Reading a computed interface: a 68-residue minibinder against a Thermococcus DUF835 protein

The target is a DUF835 domain-containing protein from Thermococcus, a genus of heat-loving archaea; the sequence here may be one domain of it. The poses and binding changes below are all predictions from a computational model, not laboratory observations.

Target sequence: MLKALAPLLAGALVDRPGIGHFKIVRSIKEVPEERAVVVGRAGSRVPRGWELVTVSAARGFFGPRELHRILEGIVASLKGDPDKAIVIACPEYLALHNGFNALIKFLNDVRDYAILMGGRVYLVTDELAWDPREFALLKRLED

The site is mostly helical. One part is a greasy N-terminal stretch, target L5 to L13. Another runs from R69 to K79 and mixes L71 and V75 with charged E72 and K79. The third runs from N108 to M117, with D112, Y113, I115 and L116. Loop residues D15, P17, H21 and G118 sit at the edges.

Starting binder: SLEEEIEEEIEEALEEMLEIIEEAEEEGSDKLYILKRFEFEVDGLTVTLYLMYDRETETLEYAVEIRN

In silico complex, binder last:
Amino acid sequence: MLKALAPLLAGALVDRPGIGHFKIVRSIKEVPEERAVVVGRAGSRVPRGWELVTVSAARGFFGPRELHRILEGIVASLKGDPDKAIVIACPEYLALHNGFNALIKFLNDVRDYAILMGGRVYLVTDELAWDPREFALLKRLED
Amino acid sequence: SLEEEIEEEIEEALEEMLEIIEEAEEEGSDKLYILKRFEFEVDGLTVTLYLMYDRETETLEYAVEIRN
């Protein structure tokens, strides 16, 4: 097993600092991507051709407390089209239902998944939605 | 050697990952994916190992970043 990892180490020497994997933007309009999967609330408007993973307490949707199921929805979408960006458009709603620490863990999981796939994550939020300590922690997720 | 030291750290991280996977299965967790990040420093290099275990396909995907 250990020697089976040697090719992994050799491949990992490729530095990728020019490709950001996580960025905070103020609106979906600031996302510079052709295709994306958007995690958003019911009624969210997304560009044509983009996918919406709808989060709602109503039946038939991913519940706002079902963070691991939401992650599964993101993964399923990218398996169908790996070049999609990931857009998290409702972080305040997720924090309301899960608490800030659980939101951070979820965002870390999404970021780690994006790194694994060579993908990109955009968090749509406004600095004023958070207390300064919370926003500083969100900013630490940026590349 | 540097390579041997990095490989030792990665082996330890993989052992911890296996324990995490085993615990999830013993607890009856319904999470499909287990994601974990490990970071360590070796001789001035920062090494980050990203792991995702897919419980449905029983596969482990990984990426390694090495930085000065």
């Amino acid at each position: 097993m250990l020697k089976a990892l040697a090719p992994l180490l050799a491949g990992a020497l490729v530095d990728r600092p020019g490709i950001g994997h996580f960025k905070i933007v103020r609106s979906i309009k600031e996302v510079p991507e052709e295709r994306a999967v958007v995690v958003g609330r019911a009624g969210s408007r997304v560009p044509r051709g983009w996918e919406l993973v709808t989060v709602s307490a109503a039946r038939g949707f991913f519940g706002p407390r079902e963070l691991h199921r939401i992650l599964e929805g993101i993964v399923a979408s990218l398996k169908g089209d790996p070049d999609k960006a990931i857009v998290i458009a409702c972080p305040e709603y997720l924090a309301l239902h899960n608490g800030f620490n659980a939101l951070i863990k979820f965002l870390n999981d999404v970021r780690d998944y994006a790194i694994l796939m060579g993908g990109r994550v955009y968090l749509v939020t406004d600095e004023l939605a958070w207390d300064p300590r919370e926003f500083a922690l969100l900013k630490r997720l940026e590349d | 050697s540097l390579e041997e030291e990095i490989e030792e750290e990665i082996e330890e991280a993989l052992e911890e990952m296996l324990e995490i996977i085993e615990e999830a299965e013993e607890e009856g967790s319904d999470k499909l994916y287990i994601l974990k990040r490990f970071e360590f420093e070796v001789d001035g290099l920062t090494v980050t190992l990203y792991l995702m275990y897919d419980r449905e396909t029983e596969t482990l995907e990984y990426a390694v970043e090495i930085r000065n």

The binder is one long helix followed by three strands. Its helix lays I6, I10 and L14 against target L5 and L9, while its strands cover the other two stretches. Each mutant below is built on the current lead, which at first is this starting design.

The first mutant is I6M+I10Q+I66Y. On the helix, I6 touches target L9 and I10 touches L5 and L9; I66, on strand 3, only grazes A12 and L13. The trio is expected to hurt badly, and the lead stays put. The model finds no pose it trusts, so there are no new contacts to read. A plausible factor is Q10, which offers a polar amide to two leucines.

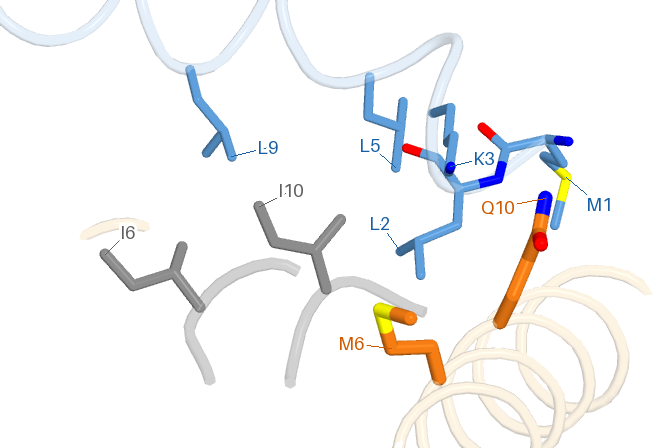
Binder I6M and I10Q near target L5 and L9, with the old side chains gray, the new ones orange and the target blue, laid onto the earlier design's pose. Throughout, dashed lines are the polar contacts of just the one model drawn; a bond that most other predictions lack is treated as absent in the text.

Next comes E7I+K31N+Y33T. E7 rests on target L9, K31 reaches H68 from a loop, and Y33 on strand 1 lies against E72 and V75. This mutant is expected to reduce affinity, so the lead is unchanged. Its pose is too uncertain to interpret, though losing the aromatic ring at position 33 probably costs contact area.

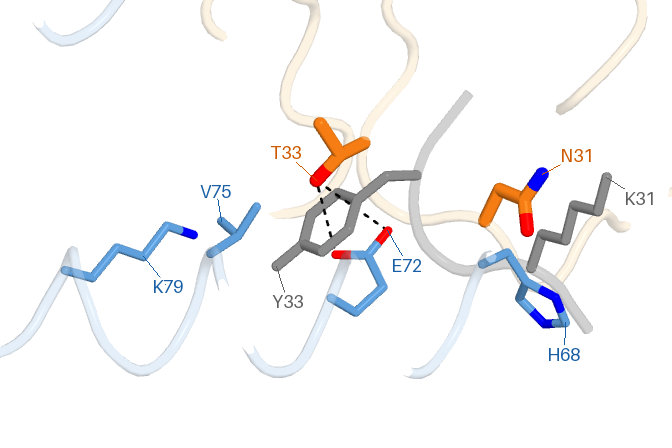
Binder K31N and Y33T beside target H68, E72, V75 and K79.

M52L+A63R+V64T changes strands 2 and 3. M52 packs against target Y113, A63 just brushes L116, and V64 covers A12. The combination is expected to help, and it becomes the current lead. L52 and T64 keep their predecessors' contacts, while R63 lies over I115 and L116 and its side chain hydrogen-bonds to the backbone of I115. The likely gain is that arginine offers length and polar groups that alanine lacks, but the three substitutions are not separated.

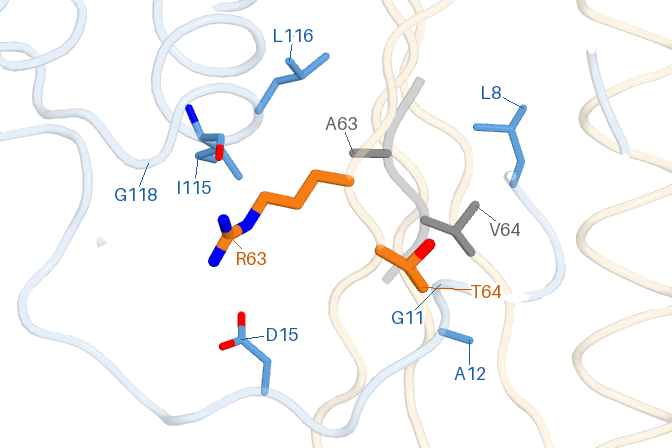
Binder A63R and V64T near target A12, I115 and L116.

Y33F+E61R+E65Q follows. Y33 still covers target E72 and V75; E61 grazes L116 and M117, and E65 grazes H21 and I115. Affinity is expected to drop sharply, and the lead holds. No reliable pose emerges, and the old contacts, two of them marginal, don't explain so large a loss.

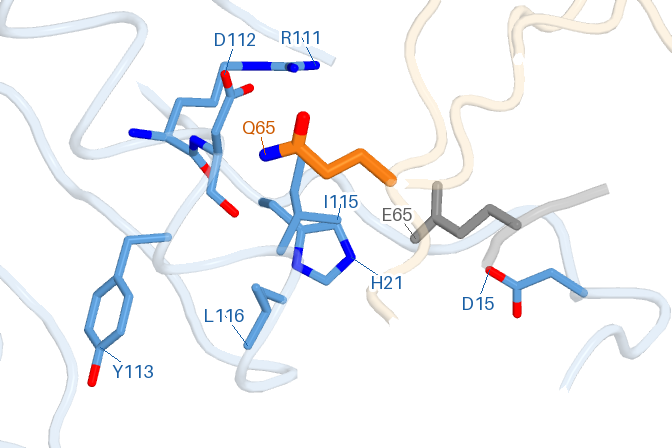
Binder E65Q near target H21 and I115, laid onto the earlier design's pose.

M17F+Y33F+E65Q shares two substitutions with that mutant but has M17F in place of E61R. M17 sits on the helix without a steady target contact. This version is expected to enhance affinity and is the new lead. F33 now touches target H68 and L71 as well as E72 and V75, while F17 still touches nothing steadily and Q65 only grazes I115. The greasier ring of phenylalanine may suit L71 and V75. Evidently Y33F and E65Q are not enough to spoil binding in the model.

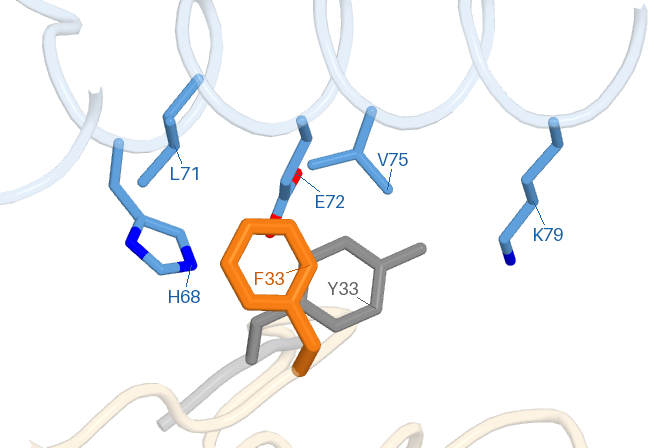
Binder Y33F against target H68, L71, E72 and V75.

I10V+E56K+L60I comes next. In the lead, I10 packs on target L9, E56 comes near K79 from a loop, and L60 has no steady contact. The mutant is expected to hurt a great deal and is dropped. With no dependable pose, the cause stays open, but K56 would put a positive charge near positive K79.

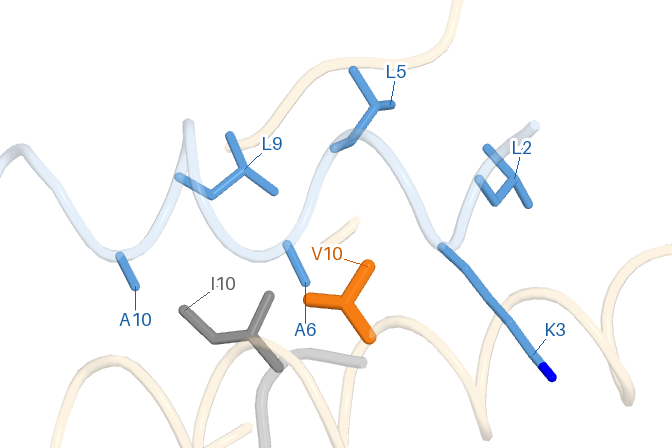
Binder I10V near target L5 and L9, laid onto the earlier design's pose.

In L14Y+D30P+R63L, L14 packs on target L2 and L5, D30 forms a salt bridge with R69, and R63 has its contacts with I115 and L116. A severe loss of affinity is expected, so the lead remains. The model can't place this mutant convincingly. Proline cannot replace the charge that D30 offers R69, which is one likely cost among three changes.

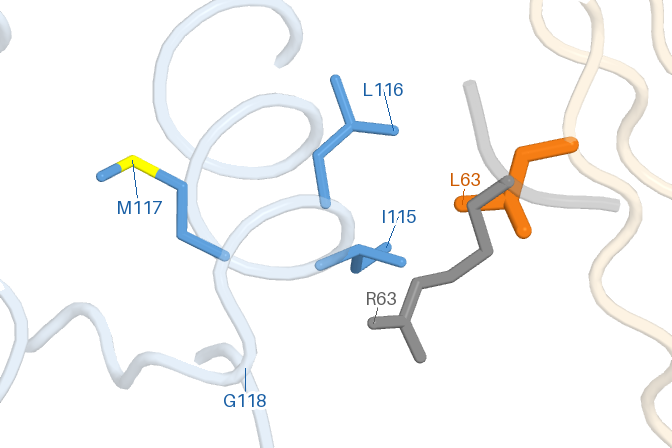
Binder R63L near target I115, L116 and M117.

F33M+R37K+R67Q keeps side chains of broadly similar length. F33 covers target H68, L71, E72 and V75, R37 pairs with D112, and R67 passes near D15. The set is expected to reduce affinity, and the lead survives. Yet M33 touches the same four residues and adds a backbone hydrogen bond to H68, K37 keeps the salt bridge, and Q67 still only skims D15. The contacts don't account for the loss; the missing aromatic ring is one possibility.

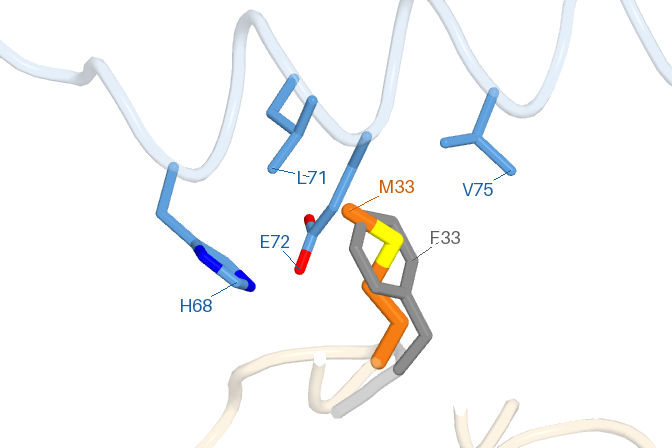
Binder F33M over target H68, L71, E72 and V75.

E3Y+L60V+N68R changes three residues with no steady target contact: E3 on the helix, L60 on strand 3 and N68 at the chain's end. The mutant is expected to hurt, so it is not carried forward. Y3 does gain contact with target L13, while V60 and R68 remain idle. Nothing in the interface explains the result, and an added contact is evidently no guarantee.

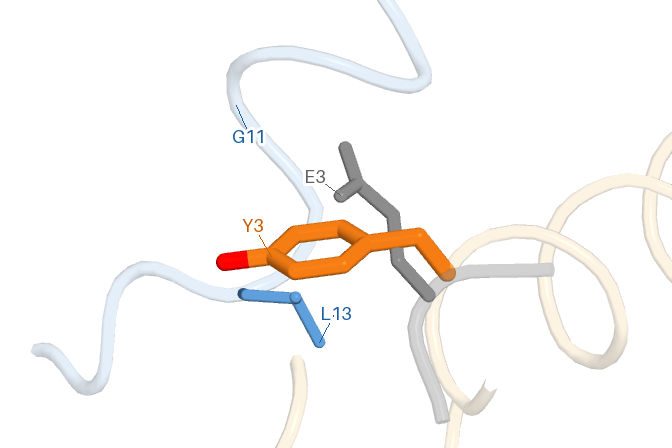
Binder E3Y near target G11 and L13.

L49I+Y50R+R63Y is centered on the strands. L49 has no steady contact, Y50 packs on target D112, I115 and L116, and R63 holds I115 and L116. Affinity is expected to fall steeply, leaving the lead in place. No trustworthy pose is available. R50 probably suits greasy I115 and L116 less well than tyrosine's ring does.

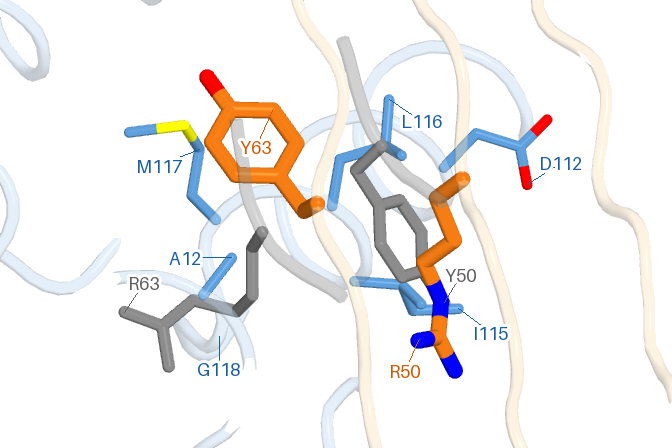
Binder Y50R and R63Y near target D112, I115 and L116.

E11A+K31D+L35S touches the helix, a loop and strand 1. E11 barely meets target K3, K31 packs on H68, and L35 sits against D109, D112 and Y113. The prediction is a heavy loss, and the lead is kept. The pose is again unreliable, but serine is small and polar, so it likely gives up much of leucine's greasy contact with Y113.

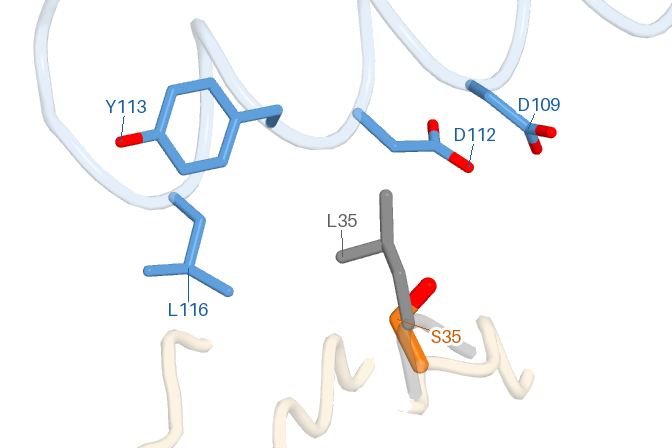
Binder L35S near target D109, D112 and Y113, laid onto the earlier design's pose.

K31R+F33Y+E58K returns position 33 to tyrosine. K31 packs on target H68, F33 covers H68, L71, E72 and V75, and E58 contacts nothing steadily. The mutant is expected to hurt, and the lead stands. R31 still reaches H68, but Y33 trades H68 and L71 for K79, and L35 loses Y113. Tyrosine's polar hydroxyl may fit less well beside L71.

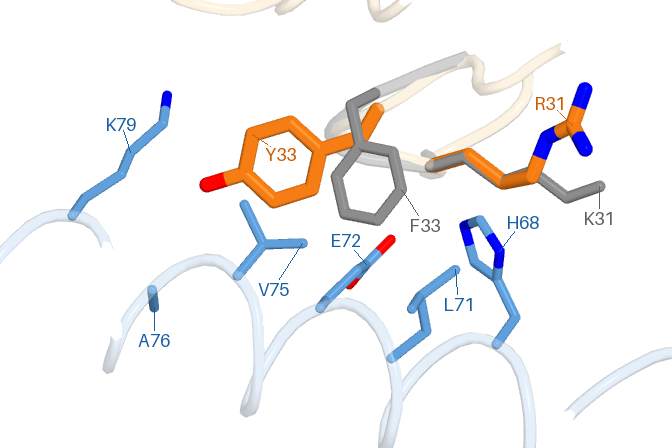
Binder K31R and F33Y near target H68, L71, E72, V75 and K79.

E7K+L35R+L52I mixes charge and shape. E7 only skims target A6, L35 packs on D109, D112 and Y113, and L52 packs on Y113. A large drop in affinity is expected, and nothing is carried forward. The model offers no firm pose; a likely problem is the charge that R35 brings to leucine's place against Y113.

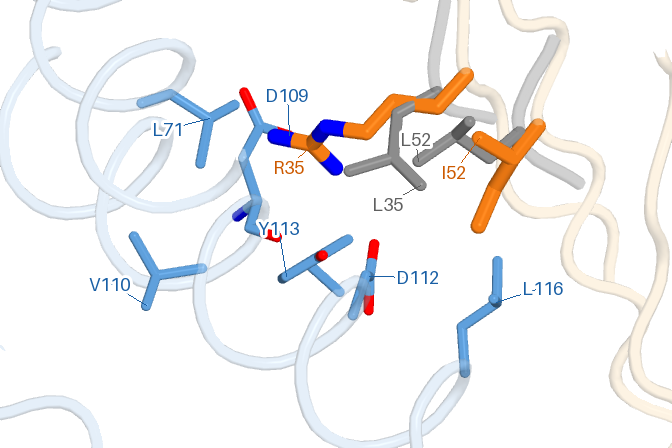
Binder L35R and L52I near target D109, D112 and Y113, laid onto the earlier design's pose.

With E7L+L32R+L51G, E7 starts near target A6, L32 packs on E72 and gives it a backbone hydrogen bond, and L51 grazes L116. The mutant is expected to hurt severely, so the lead stays. L7 does pack on L9, but R32 loses the backbone hydrogen bond and sits close to K79, R37 comes close to R111, and R63 no longer packs on I115. Repulsion between like charges probably contributes.

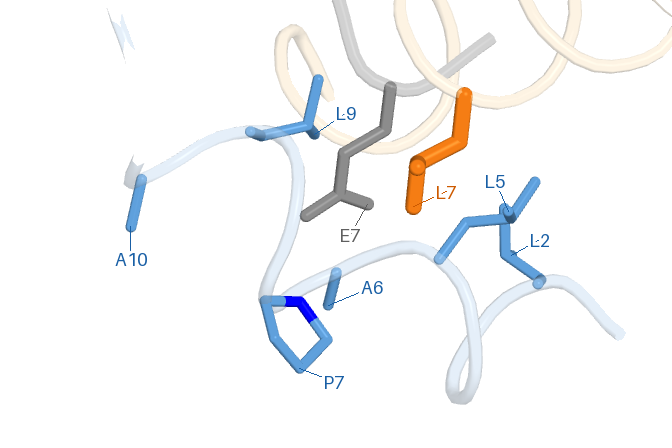
Binder E7L near target A6 and L9.

L14S+L60V+E61T comes next. L14 packs on target L2 and L5, L60 has no steady contact, and E61 skims L116. Affinity is expected to suffer greatly, and the lead is unchanged. The pose can't be trusted, but serine at position 14 would be a small, polar stand-in for a leucine facing leucines.

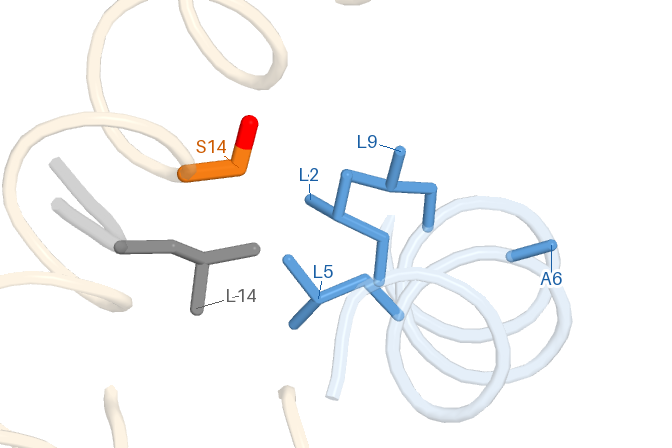
Binder L14S near target L2 and L5.

E7Q+T48S+E61R revisits two positions. E7 skims target A6, T48 has no steady contact, and E61 skims L116. Together they are expected to help, and this mutant becomes the current lead. Q7 packs on L9, R61 lies over L116 and M117, and E56 now forms a salt bridge with K79; S48 stays uninvolved. Arginine's long chain may cover L116 and M117 better than glutamate, though E61R also appears in a mutant that fares badly, so its value seems to depend on context.

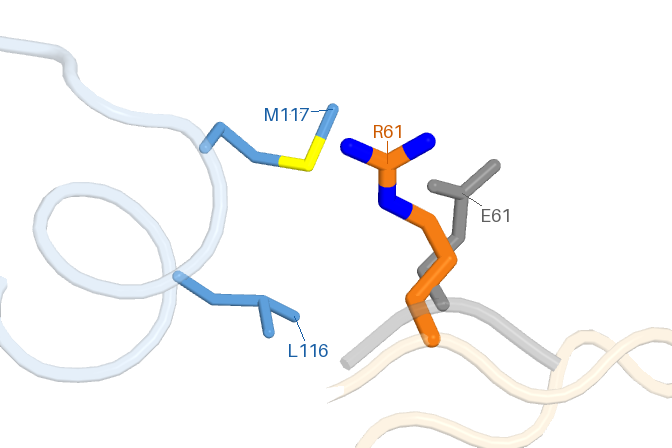
Binder E61R over target L116 and M117.

That mutant is the best design overall, and it is expected to enhance affinity by a large margin over the starting binder.

Final binder: SLEEEIQEEIEEALEEFLEIIEEAEEEGSDKLFILKRFEFEVDGLTVSLYLLYDRETETLRYRTQIRN

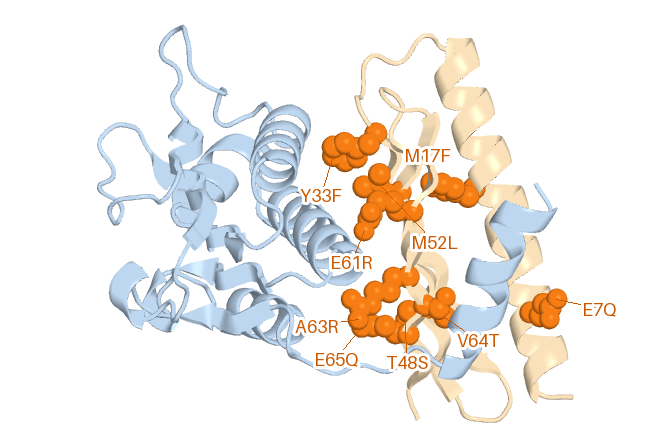
The whole final complex, with the target pale blue, the binder pale orange and the side chains that differ from the start shown as orange spheres.

What does this target want from a binder? Along its N-terminal stretch, the predictions favor greasy side chains at binder positions 10 and 14. I10Q, I10V, L14Y and L14S all sit in mutants expected to hurt badly, though never alone. Position 7 is subtler: glutamine is in the best design, while isoleucine, lysine and leucine all appear in poorer ones.

Against target L71, E72 and V75, position 33 favors an aromatic residue, with phenylalanine looking better than tyrosine; threonine and methionine both appear in losing sets. Leucine suits position 35 against Y113, where serine and arginine both accompany large losses. Y50 covers D112, I115 and L116, and its one tested replacement, arginine, fares badly in company.

Charges work best when paired with their opposites: D30 with target R69, R37 with D112, and D54 and E56 with K79. R63 adds a salt bridge with D15 in the final design and keeps its hydrogen bond to the backbone of I115; leucine and tyrosine there both belong to mutants expected to do much worse. Avoid small polar residues or unpaired charge on the greasy patches, and extra positive charge near K79 or R111. Since every mutant combines three substitutions, these are leanings of the predictions rather than proven rules for each residue.